The starting design is an antibody Fv, made of heavy-chain (HC) and light-chain (LC) variable domains, against a bacterial DUF5615 domain-containing protein.

Target: MKFLADENVPLPSAVLLRHLGWNVRHIAEDCPSEKDSAVMKIARDEERILITFDRDYGELIFKRMLPSPAGIIYLRFEPYYPSEAGEIIAGLIETGKINFMGKFTVIRNDGHIRQRPLPV

Starting design: VH: QVQLKQSGAELVRPGASVKLSCKASGYNFTSGFINWLKKRPGQGLEWIARIDPRNGKAYYNENFKDKATLTAEKSSSNVYMQLSSLTSEDSAVYFCARSGDFKDPDLAFTLIVWGTGTTVTVSS VL: DIVMTQSQKFMSTSGGDRVSITCKTSQNVLNFVAWFQQKPGQSPKLLIYSNTNRYTGVSDRFTGSGSGTEFIFTISYAQSEDLADYFCHQSYGAVLTFGAGTKLELK

Folding the sequences together gives this model.
């Protein structure tokens, strides 16, 4: 699994995931302030799961029908500390019960998770 | 009073294995990574691996994947590194070092406290 | 792996002077740079983290600066107690890497 962290994801979450053995790229590294559609194109072209706090990616995928990346993780909560998103994602993968590939995944502050298949 | 106390010097034969220890005290053992590093005379430090003491999972530099094995013992706040199939190139000082709290945005990614070092000498 | 290059292996000081050590990186490491001091027979000590922040108890004579792929460690007023090896380090990548070090010597 390869990830792309959106600009709104704190760098400590991306670096923590990297130190936990995942291939993670962060938008701020090369392309700060990119539009959501450009961010999705990068994720798609590099076959990465996009991590974001931005609600608008659902519209781009399901309403505007833009081509899908390898997956989308929409974090719908206020993080308590900068690496929290990284820890939550790592913990979910370690359970072996969640597969982010091909899915639009919504993670809420109460720990509730919803997944919806991405369109082909 | 955060301390990482390392085991004593080792004199070993080529082909043998050695197990080095690093005892953590003065902080929450599971709050951050423990790293192992190698220092040879005239060379820079090499990062060997890190271990997450919460679950005992270790992450290795590819150059050391077949050389080093890290384990953690939560009950005693110990981290161990076993070095296998020793050669003269393994003669070095080995350090353990802790990173800061995983929740700290800056210190989680810094080697904030270092152990005293363990000298390993592989006799020819 | 991200290469950290300290081109100066040795630096000399007469005491009281400003000393600057440069560390170049093979790629952008953002602010994930630290500087360490190591005296003979001792463990490394953290001086600077996140490029510019002094660790607890570190003298304000020590500063870190730079960005992108070039980072600078400065001792504003070198003292005899500062005679040591100094090395940079990055934690941006999965593999931690270090500069080879710069030995500050008395001239």
């Amino acid at each position: 699994m390869k990830f792309l962290a959106d600009e709104n994801v704190p760098l400590p979450s991306a670096v923590l995931l990297r130190h936990l053995g995942w291939n993670v790229r962060h938008i701020a590294e090369d392309c700060p302030s990119e539009k959501d559609s450009a961010v999705m194109k990068i994720a798609r072209d590099e076959e990465r799961i996009l991590i974001t706090f931005d609600r608008d990616y659902g519209e781009l995928i399901f309403k505007r029908m833009l081509p899908s990346p390898a997956g989308i993780i929409y974090l719908r909560f206020e993080p308590y500390y900068p690496s929290e998103a990284g820890e939550i994602i790592a913990g979910l993968i370690e359970t072996g019960k969640i597969n982010f590939m091909g899915k639009f995944t919504v993670i809420r502050n109460d720990g509730h998770i919803r997944q919806r298949p991405l369109p082909v | 009073q955060v301390q990482l106390k390392q085991s004593g010097a080792e004199l070993v034969r080529p082909g043998a294995s050695v197990k080095l220890s690093c005892k953590a005290s003065g902080y929450n053992f599971t709050s951050g990574f423990i790293n192992w590093l190698k220092k040879r005379p005239g060379q820079g430090l090499e990062w060997i691996a890190r271990i997450d003491p919460r679950n005992g999972k270790a992450y290795y530099n590819e150059n050391f994947k077949d050389k080093a094995t890290l384990t953690a013992e939560k009950s005693s706040s110990n981290v161990y590194m076993q070095l296998s199939s020793l050669t003269s190139e393994d003669s070095a000082v080995y350090f353990c070092a802790r990173s800061g709290d995983f929740k700290d945005p800056d210190l989680a990614f810094t080697l904030i406290v270092w152990g005293t070092g363990t000298t390993v000498t592989v006799s020819s | 792996d991200i290469v950290m290059t300290q081109s100066q292996k040795f630096m000399s000081t007469s005491g009281g002077d400003r000393v600057s050590i440069t560390c170049k990186t093979s790629q952008n490491v953002l602010n994930f740079v630290a500087w360490f001091q190591q005296k003979p027979g001792q463990s490394p000590k953290l001086l600077i983290y996140s490029n510019t922040n002094r660790y607890t108890g570190v003298s304000d004579r020590f500063t870190g600066s730079g960005s992108g792929t070039e980072f600078i460690f400065t001792i504003s007023y070198a003292q005899s107690e500062d005679l040591a090896d100094y090395f940079c380090h990055q934690s941006y990548g999965a593999v931690l890497t270090f500069g080879a070090g710069t030995k500050l010597e008395l001239k």

Numbering runs sequentially along each chain; residues marked HC or LC belong to the antibody, and all others to the target. Both chains sit against a largely helical surface running from Leu11 to Leu20. The HC also reaches Tyr81, Pro82, Ser83, Glu87 and Glu94, while the LC reaches Glu29.

All structures and binding effects here are computed, not measured. Each variant is compared with the parent sequence, the best design up to that point.

## HC position 108

Problem: What does HC p.Ala108Pro, in CDR-H3, do to binding?

Solution: It is predicted to strengthen binding and joins the parent sequence. Neither alanine nor proline touches the target steadily, so contacts do not explain the gain. Proline restricts the backbone and may help hold the loop in a useful shape.

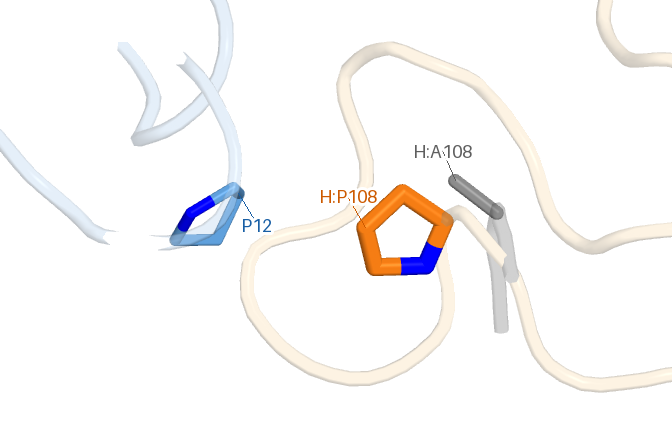
HC p.Ala108Pro near target Pro12, with the old side chain gray, the new one orange and target residues blue. Only one of the repeated predictions is pictured each time, with dashes for its possible hydrogen bonds; only those that persist from model to model count as bonds in the text.

## HC position 109

Problem: How does the neighboring mutation, HC p.Phe109Trp, fare?

Solution: This variant is a far poorer predicted binder and is dropped. The phenylalanine nestles against Pro12, Val15, Leu16 and His19, whereas the tryptophan variant cannot be placed reliably on the target. The larger ring system probably overfills a snug, mostly nonpolar site.

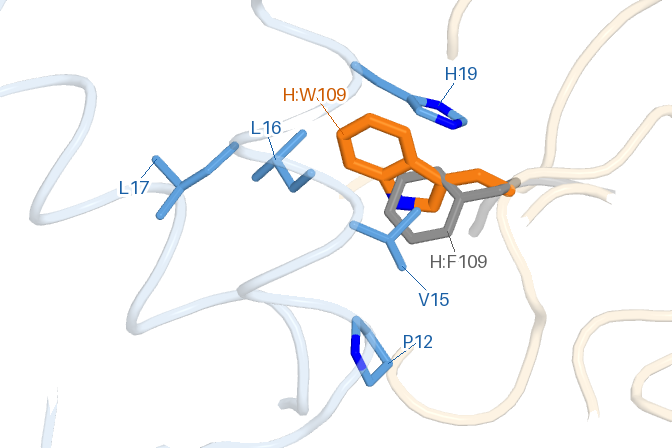
HC p.Phe109Trp overlaid on the parent's pose, with target Pro12, Val15, Leu16, Leu17 and His19.

## HC position 52

Problem: What follows from HC p.Asp52Tyr in CDR-H2?

Solution: The mutation is expected to enhance affinity and is carried forward. Aspartate only grazes Leu20, and tyrosine only grazes Leu20 and Glu87. Meanwhile, HC Phe102 gains contact with Glu87 and HC Arg54 loses its salt bridge to it. With so little direct contact, the benefit may come from removing a negative charge near a leucine and a glutamate.

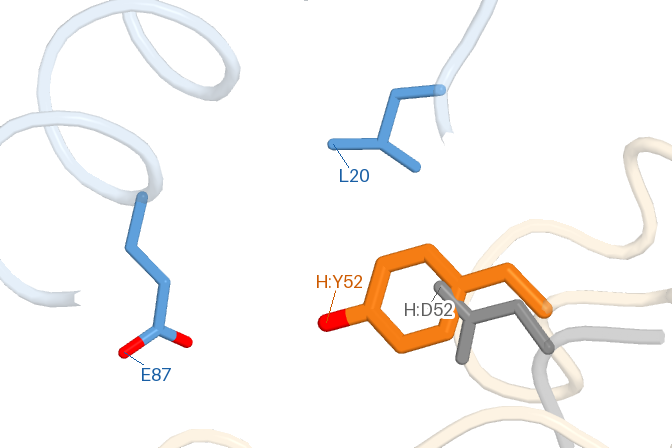
HC p.Asp52Tyr with target Leu20 and Glu87.

## HC position 103

Problem: How does HC p.Lys103Tyr, in CDR-H3, compare with the parent?

Solution: It comes out behind in the prediction, so lysine stays. Both side chains rest against Tyr81, leaving the difference unexplained by contacts. Lysine's flexibility, or its positive charge in the neighborhood of Glu87, may suit this spot.

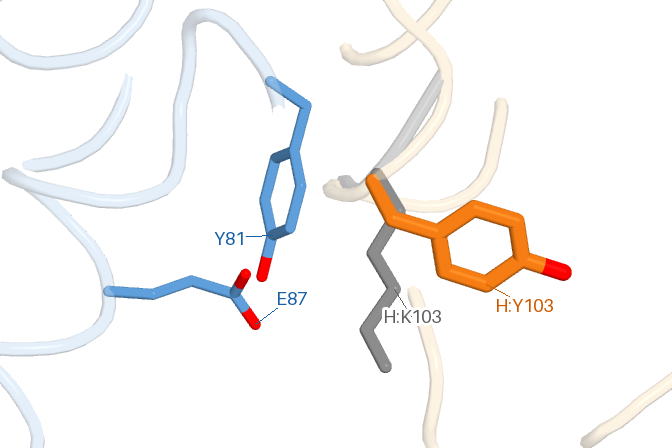
HC p.Lys103Tyr with target Tyr81 and Glu87.

## HC position 102

Problem: What is the effect of HC p.Phe102Lys, also in CDR-H3?

Solution: It is predicted to destabilize the complex greatly and is discarded. Phenylalanine lies against Leu16 and Glu87, and its backbone hydrogen-bonds to Ser83. With lysine, no dependable binding arrangement emerges. Although lysine could in principle pair with Glu87, placing a charge against Leu16 is probably costly.

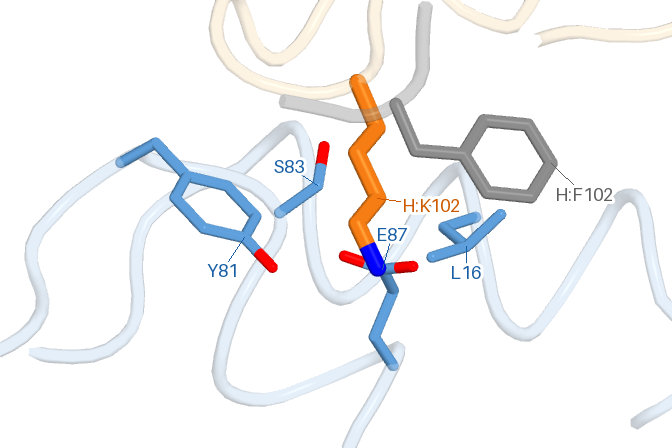
HC p.Phe102Lys overlaid on the parent's pose, with target Leu16, Tyr81, Ser83 and Glu87.

## LC position 32

Problem: Does LC p.Phe32Met, in CDR-L1, change the prediction?

Solution: Predicted binding is about the same, and the parent stands. Phenylalanine covers Leu11, Pro12 and Val15; methionine keeps Leu11 and Val15. LC Leu30 picks up Ala28 and Glu29, while LC Tyr92 trades Val15 for Leu11. A flexible nonpolar chain seems an adequate substitute on this hydrophobic patch.

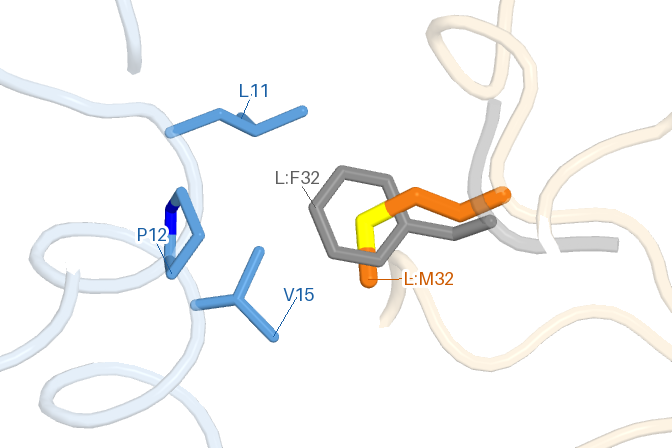
LC p.Phe32Met with target Leu11, Pro12 and Val15.

## LC position 32 again

Problem: What about a branched side chain, with LC p.Phe32Ile?

Solution: The variant comes out roughly level in the prediction and is not adopted. Isoleucine retains only Leu11, but LC Leu30 again reaches Ala28 and Glu29, and HC Tyr52 settles against Leu20. These gains may offset the lost contact with Pro12 and Val15.

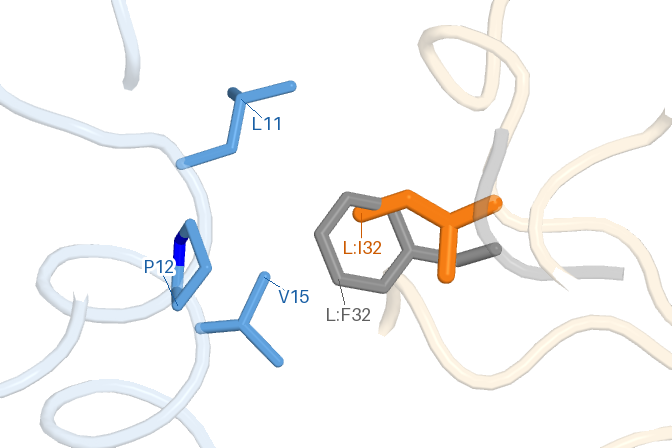
LC p.Phe32Ile with target Leu11, Pro12 and Val15.

## LC position 96

Problem: What happens with LC p.Leu96Ile in CDR-L3?

Solution: Expected affinity hardly changes, so leucine remains. It merely brushes His19, and isoleucine makes no lasting target contact. HC Arg54 gains a salt bridge with Glu94, without a net predicted benefit. This position appears to contribute little directly.

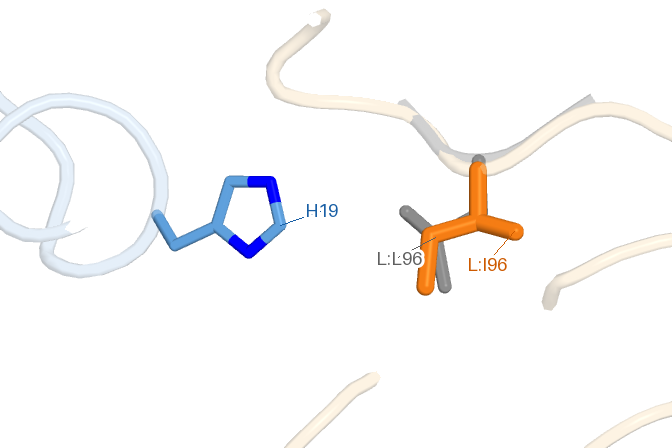
LC p.Leu96Ile with target His19.

## HC position 55

Problem: How does HC p.Asn55Arg, in CDR-H2, affect the complex?

Solution: It is predicted to weaken binding and is set aside. Asparagine hydrogen-bonds to Glu94, while arginine lies against it and forms a salt bridge. However, the backbone bond from HC Phe102 to Ser83 disappears, as does the contact of LC Tyr92 with Val15. Accommodating the longer side chain may shift the antibody enough to outweigh the charge pairing.

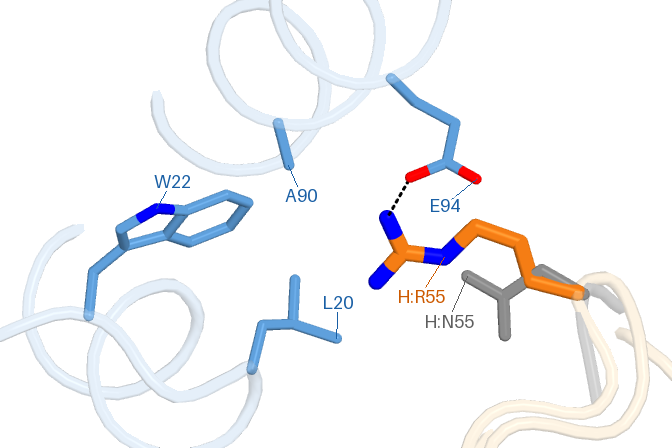
HC p.Asn55Arg with target Leu20, Trp22, Ala90 and Glu94.

## HC position 33

Problem: Where does HC p.Phe33Leu, in CDR-H1, leave the design?

Solution: It yields a poorer predicted binder, and phenylalanine is kept. The ring presses against Leu16, His19 and Leu20, whereas leucine only skims His19 and Leu20. HC Tyr52 gains contact with Leu20 and HC Arg54 pairs with Glu94, but these apparently cannot replace the ring's broad coverage of the helix.

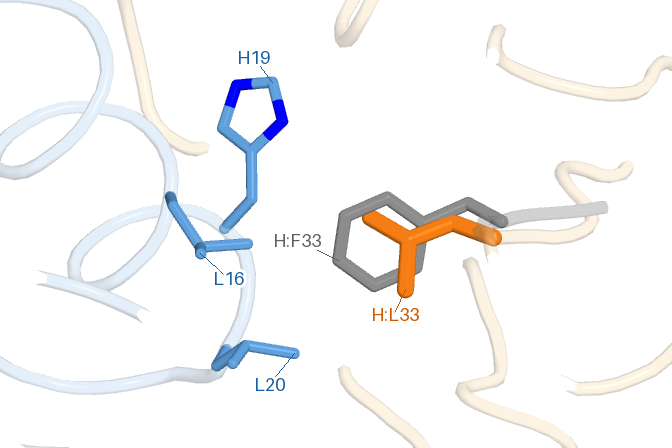
HC p.Phe33Leu with target Leu16, His19 and Leu20.

## LC position 30

Problem: What does LC p.Leu30Phe do in CDR-L1?

Solution: It is predicted to stabilize the complex and enters the parent sequence. Leucine contacts Leu11 alone, while phenylalanine spans Leu11, Ala28 and Glu29. LC Tyr92 also gains Leu11, and HC Tyr52 closes on Leu20. The larger ring probably uses available room to bury more surface.

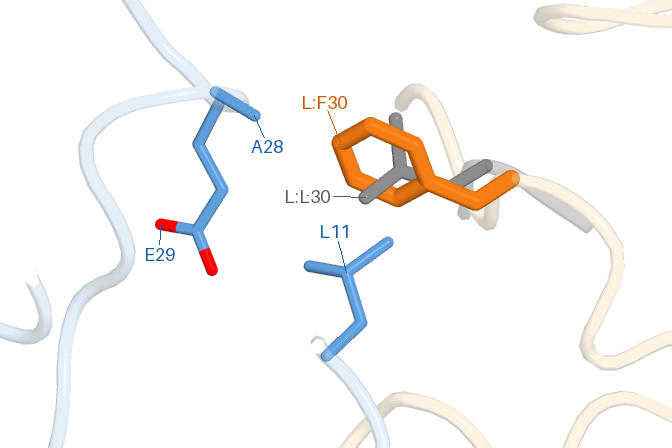
LC p.Leu30Phe with target Leu11, Ala28 and Glu29.

## HC position 102 again

Problem: How does HC p.Phe102Pro compare with the updated parent?

Solution: Predicted affinity is essentially unchanged, and phenylalanine stays. Proline gives up Glu87 but keeps Leu16 and makes a backbone hydrogen bond to Ser83. HC Lys103 now meets Glu87 and HC Pro105 meets Pro82, though HC Asp101 comes close to the like-charged Glu87. Taken with the lysine variant, this suggests that nonpolar contact with Leu16 matters more than aromaticity.

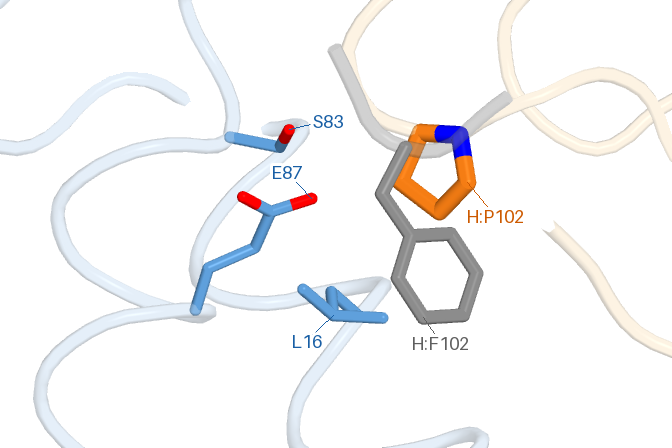
HC p.Phe102Pro with target Leu16, Ser83 and Glu87.

## LC position 92

Problem: What is the result of LC p.Tyr92Leu in CDR-L3?

Solution: The mutation is expected to reduce affinity and is not retained. Tyrosine lies against Leu11, Val15, Arg18 and Glu29, with a side-chain hydrogen bond to Glu29 and a backbone one to Arg18. Leucine preserves only the Leu11 contact and the backbone bond. LC Phe30 also loses Ala28, although HC Asn55 bonds to Glu94. Leucine seems to lack the reach and polar tip that this mixed surface favors.

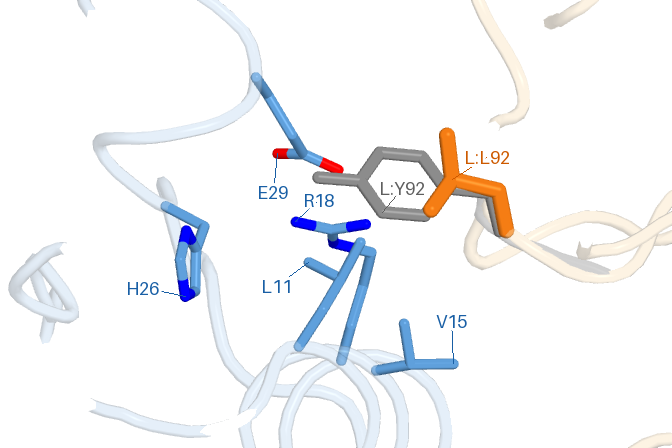
LC p.Tyr92Leu with target Leu11, Val15, Arg18, His26 and Glu29.

## LC position 94

Problem: How does LC p.Ala94Leu, further along CDR-L3, fare?

Solution: It falls far behind in the prediction, so alanine remains. Either residue touches Arg18, but with leucine, LC Tyr92 loses its backbone bond to Arg18 and its contact with Leu11, and LC Phe30 loses Ala28. The extra bulk may push the LC loops out of position.

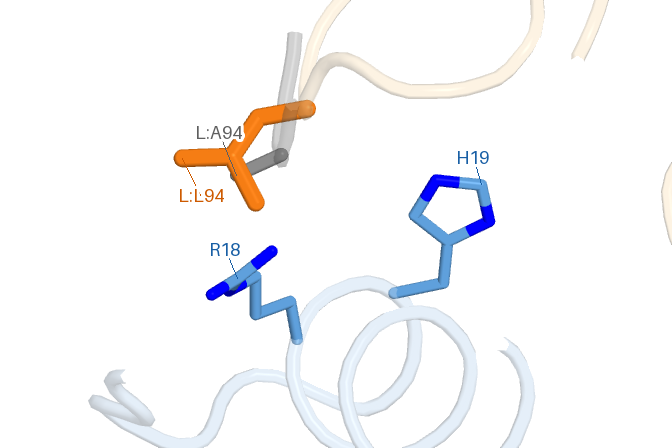
LC p.Ala94Leu with target Arg18 and His19.

## LC position 92 again

Problem: What does a negative charge do here, with LC p.Tyr92Glu?

Solution: Weaker binding is predicted, and the parent keeps its tyrosine. Glutamate preserves the backbone bond to Arg18 and adds a salt bridge to it, but loses the ring's packing and the hydrogen bond to Glu29. It also sits near Glu29, where repulsion is likely. As with leucine, supplying only part of what this surface accepts seems insufficient.

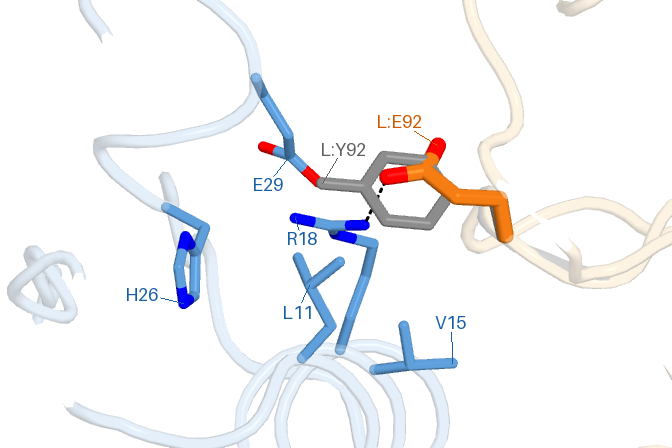
LC p.Tyr92Glu with target Leu11, Val15, Arg18, His26 and Glu29.

## LC position 32 revisited

Problem: What comes of LC p.Phe32Leu?

Solution: This variant is a poorer predicted binder and is dropped. Leucine holds Val15 but lets go of Leu11 and Pro12. LC Tyr92 loses its packing against Val15 and Arg18, while HC Asn55 gains a hydrogen bond to Glu94. Methionine and isoleucine both kept Leu11, so that contact may be the important one, although they were tested before LC Phe30 was present.

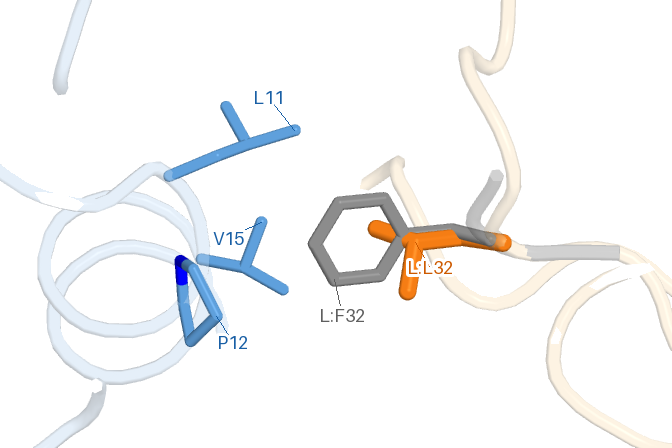
LC p.Phe32Leu with target Leu11, Pro12 and Val15.

## What the predictions favor

The best design combines HC p.Ala108Pro, HC p.Asp52Tyr and LC p.Leu30Phe. It is a far better predicted binder than the start, with a confidently modelled interface.

Final design: VH: QVQLKQSGAELVRPGASVKLSCKASGYNFTSGFINWLKKRPGQGLEWIARIYPRNGKAYYNENFKDKATLTAEKSSSNVYMQLSSLTSEDSAVYFCARSGDFKDPDLPFTLIVWGTGTTVTVSS VL: DIVMTQSQKFMSTSGGDRVSITCKTSQNVFNFVAWFQQKPGQSPKLLIYSNTNRYTGVSDRFTGSGSGTEFIFTISYAQSEDLADYFCHQSYGAVLTFGAGTKLELK

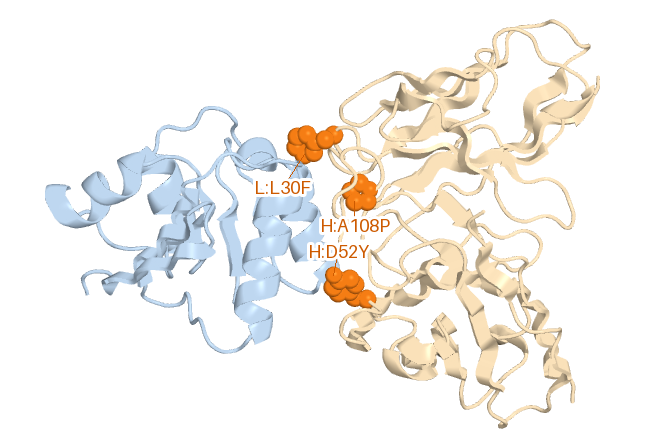
The final complex, with the target pale blue, the antibody pale orange and side chains that differ from the start as orange spheres.

The predictions favor closely fitted, mostly nonpolar coverage of the helix from Leu11 to Leu20. Phenylalanine suits HC 33 and HC 109 around Leu16 and His19, and LC 30 between Leu11, Ala28 and Glu29. LC 92 favors tyrosine, which combines packing with a hydrogen bond to Glu29. HC 102 accepts phenylalanine or proline against Leu16, while LC 32 seems to need a nonpolar side chain that reaches Leu11. Proline at HC 108 and tyrosine at HC 52 help with little direct contact. Hydrogen bonds to His19 from HC Arg50 and the backbones of LC Ser91 and LC Gly93 are present in both the starting and final designs, though these positions were not varied.

The predictions argue against extra bulk at HC 109 or LC 94, lysine at HC 102, tyrosine at HC 103, and leucine in place of the rings at HC 33, LC 32 or LC 92. They also disfavor arginine at HC 55 and glutamate at LC 92, where a new salt bridge comes at the expense of existing packing and hydrogen bonds.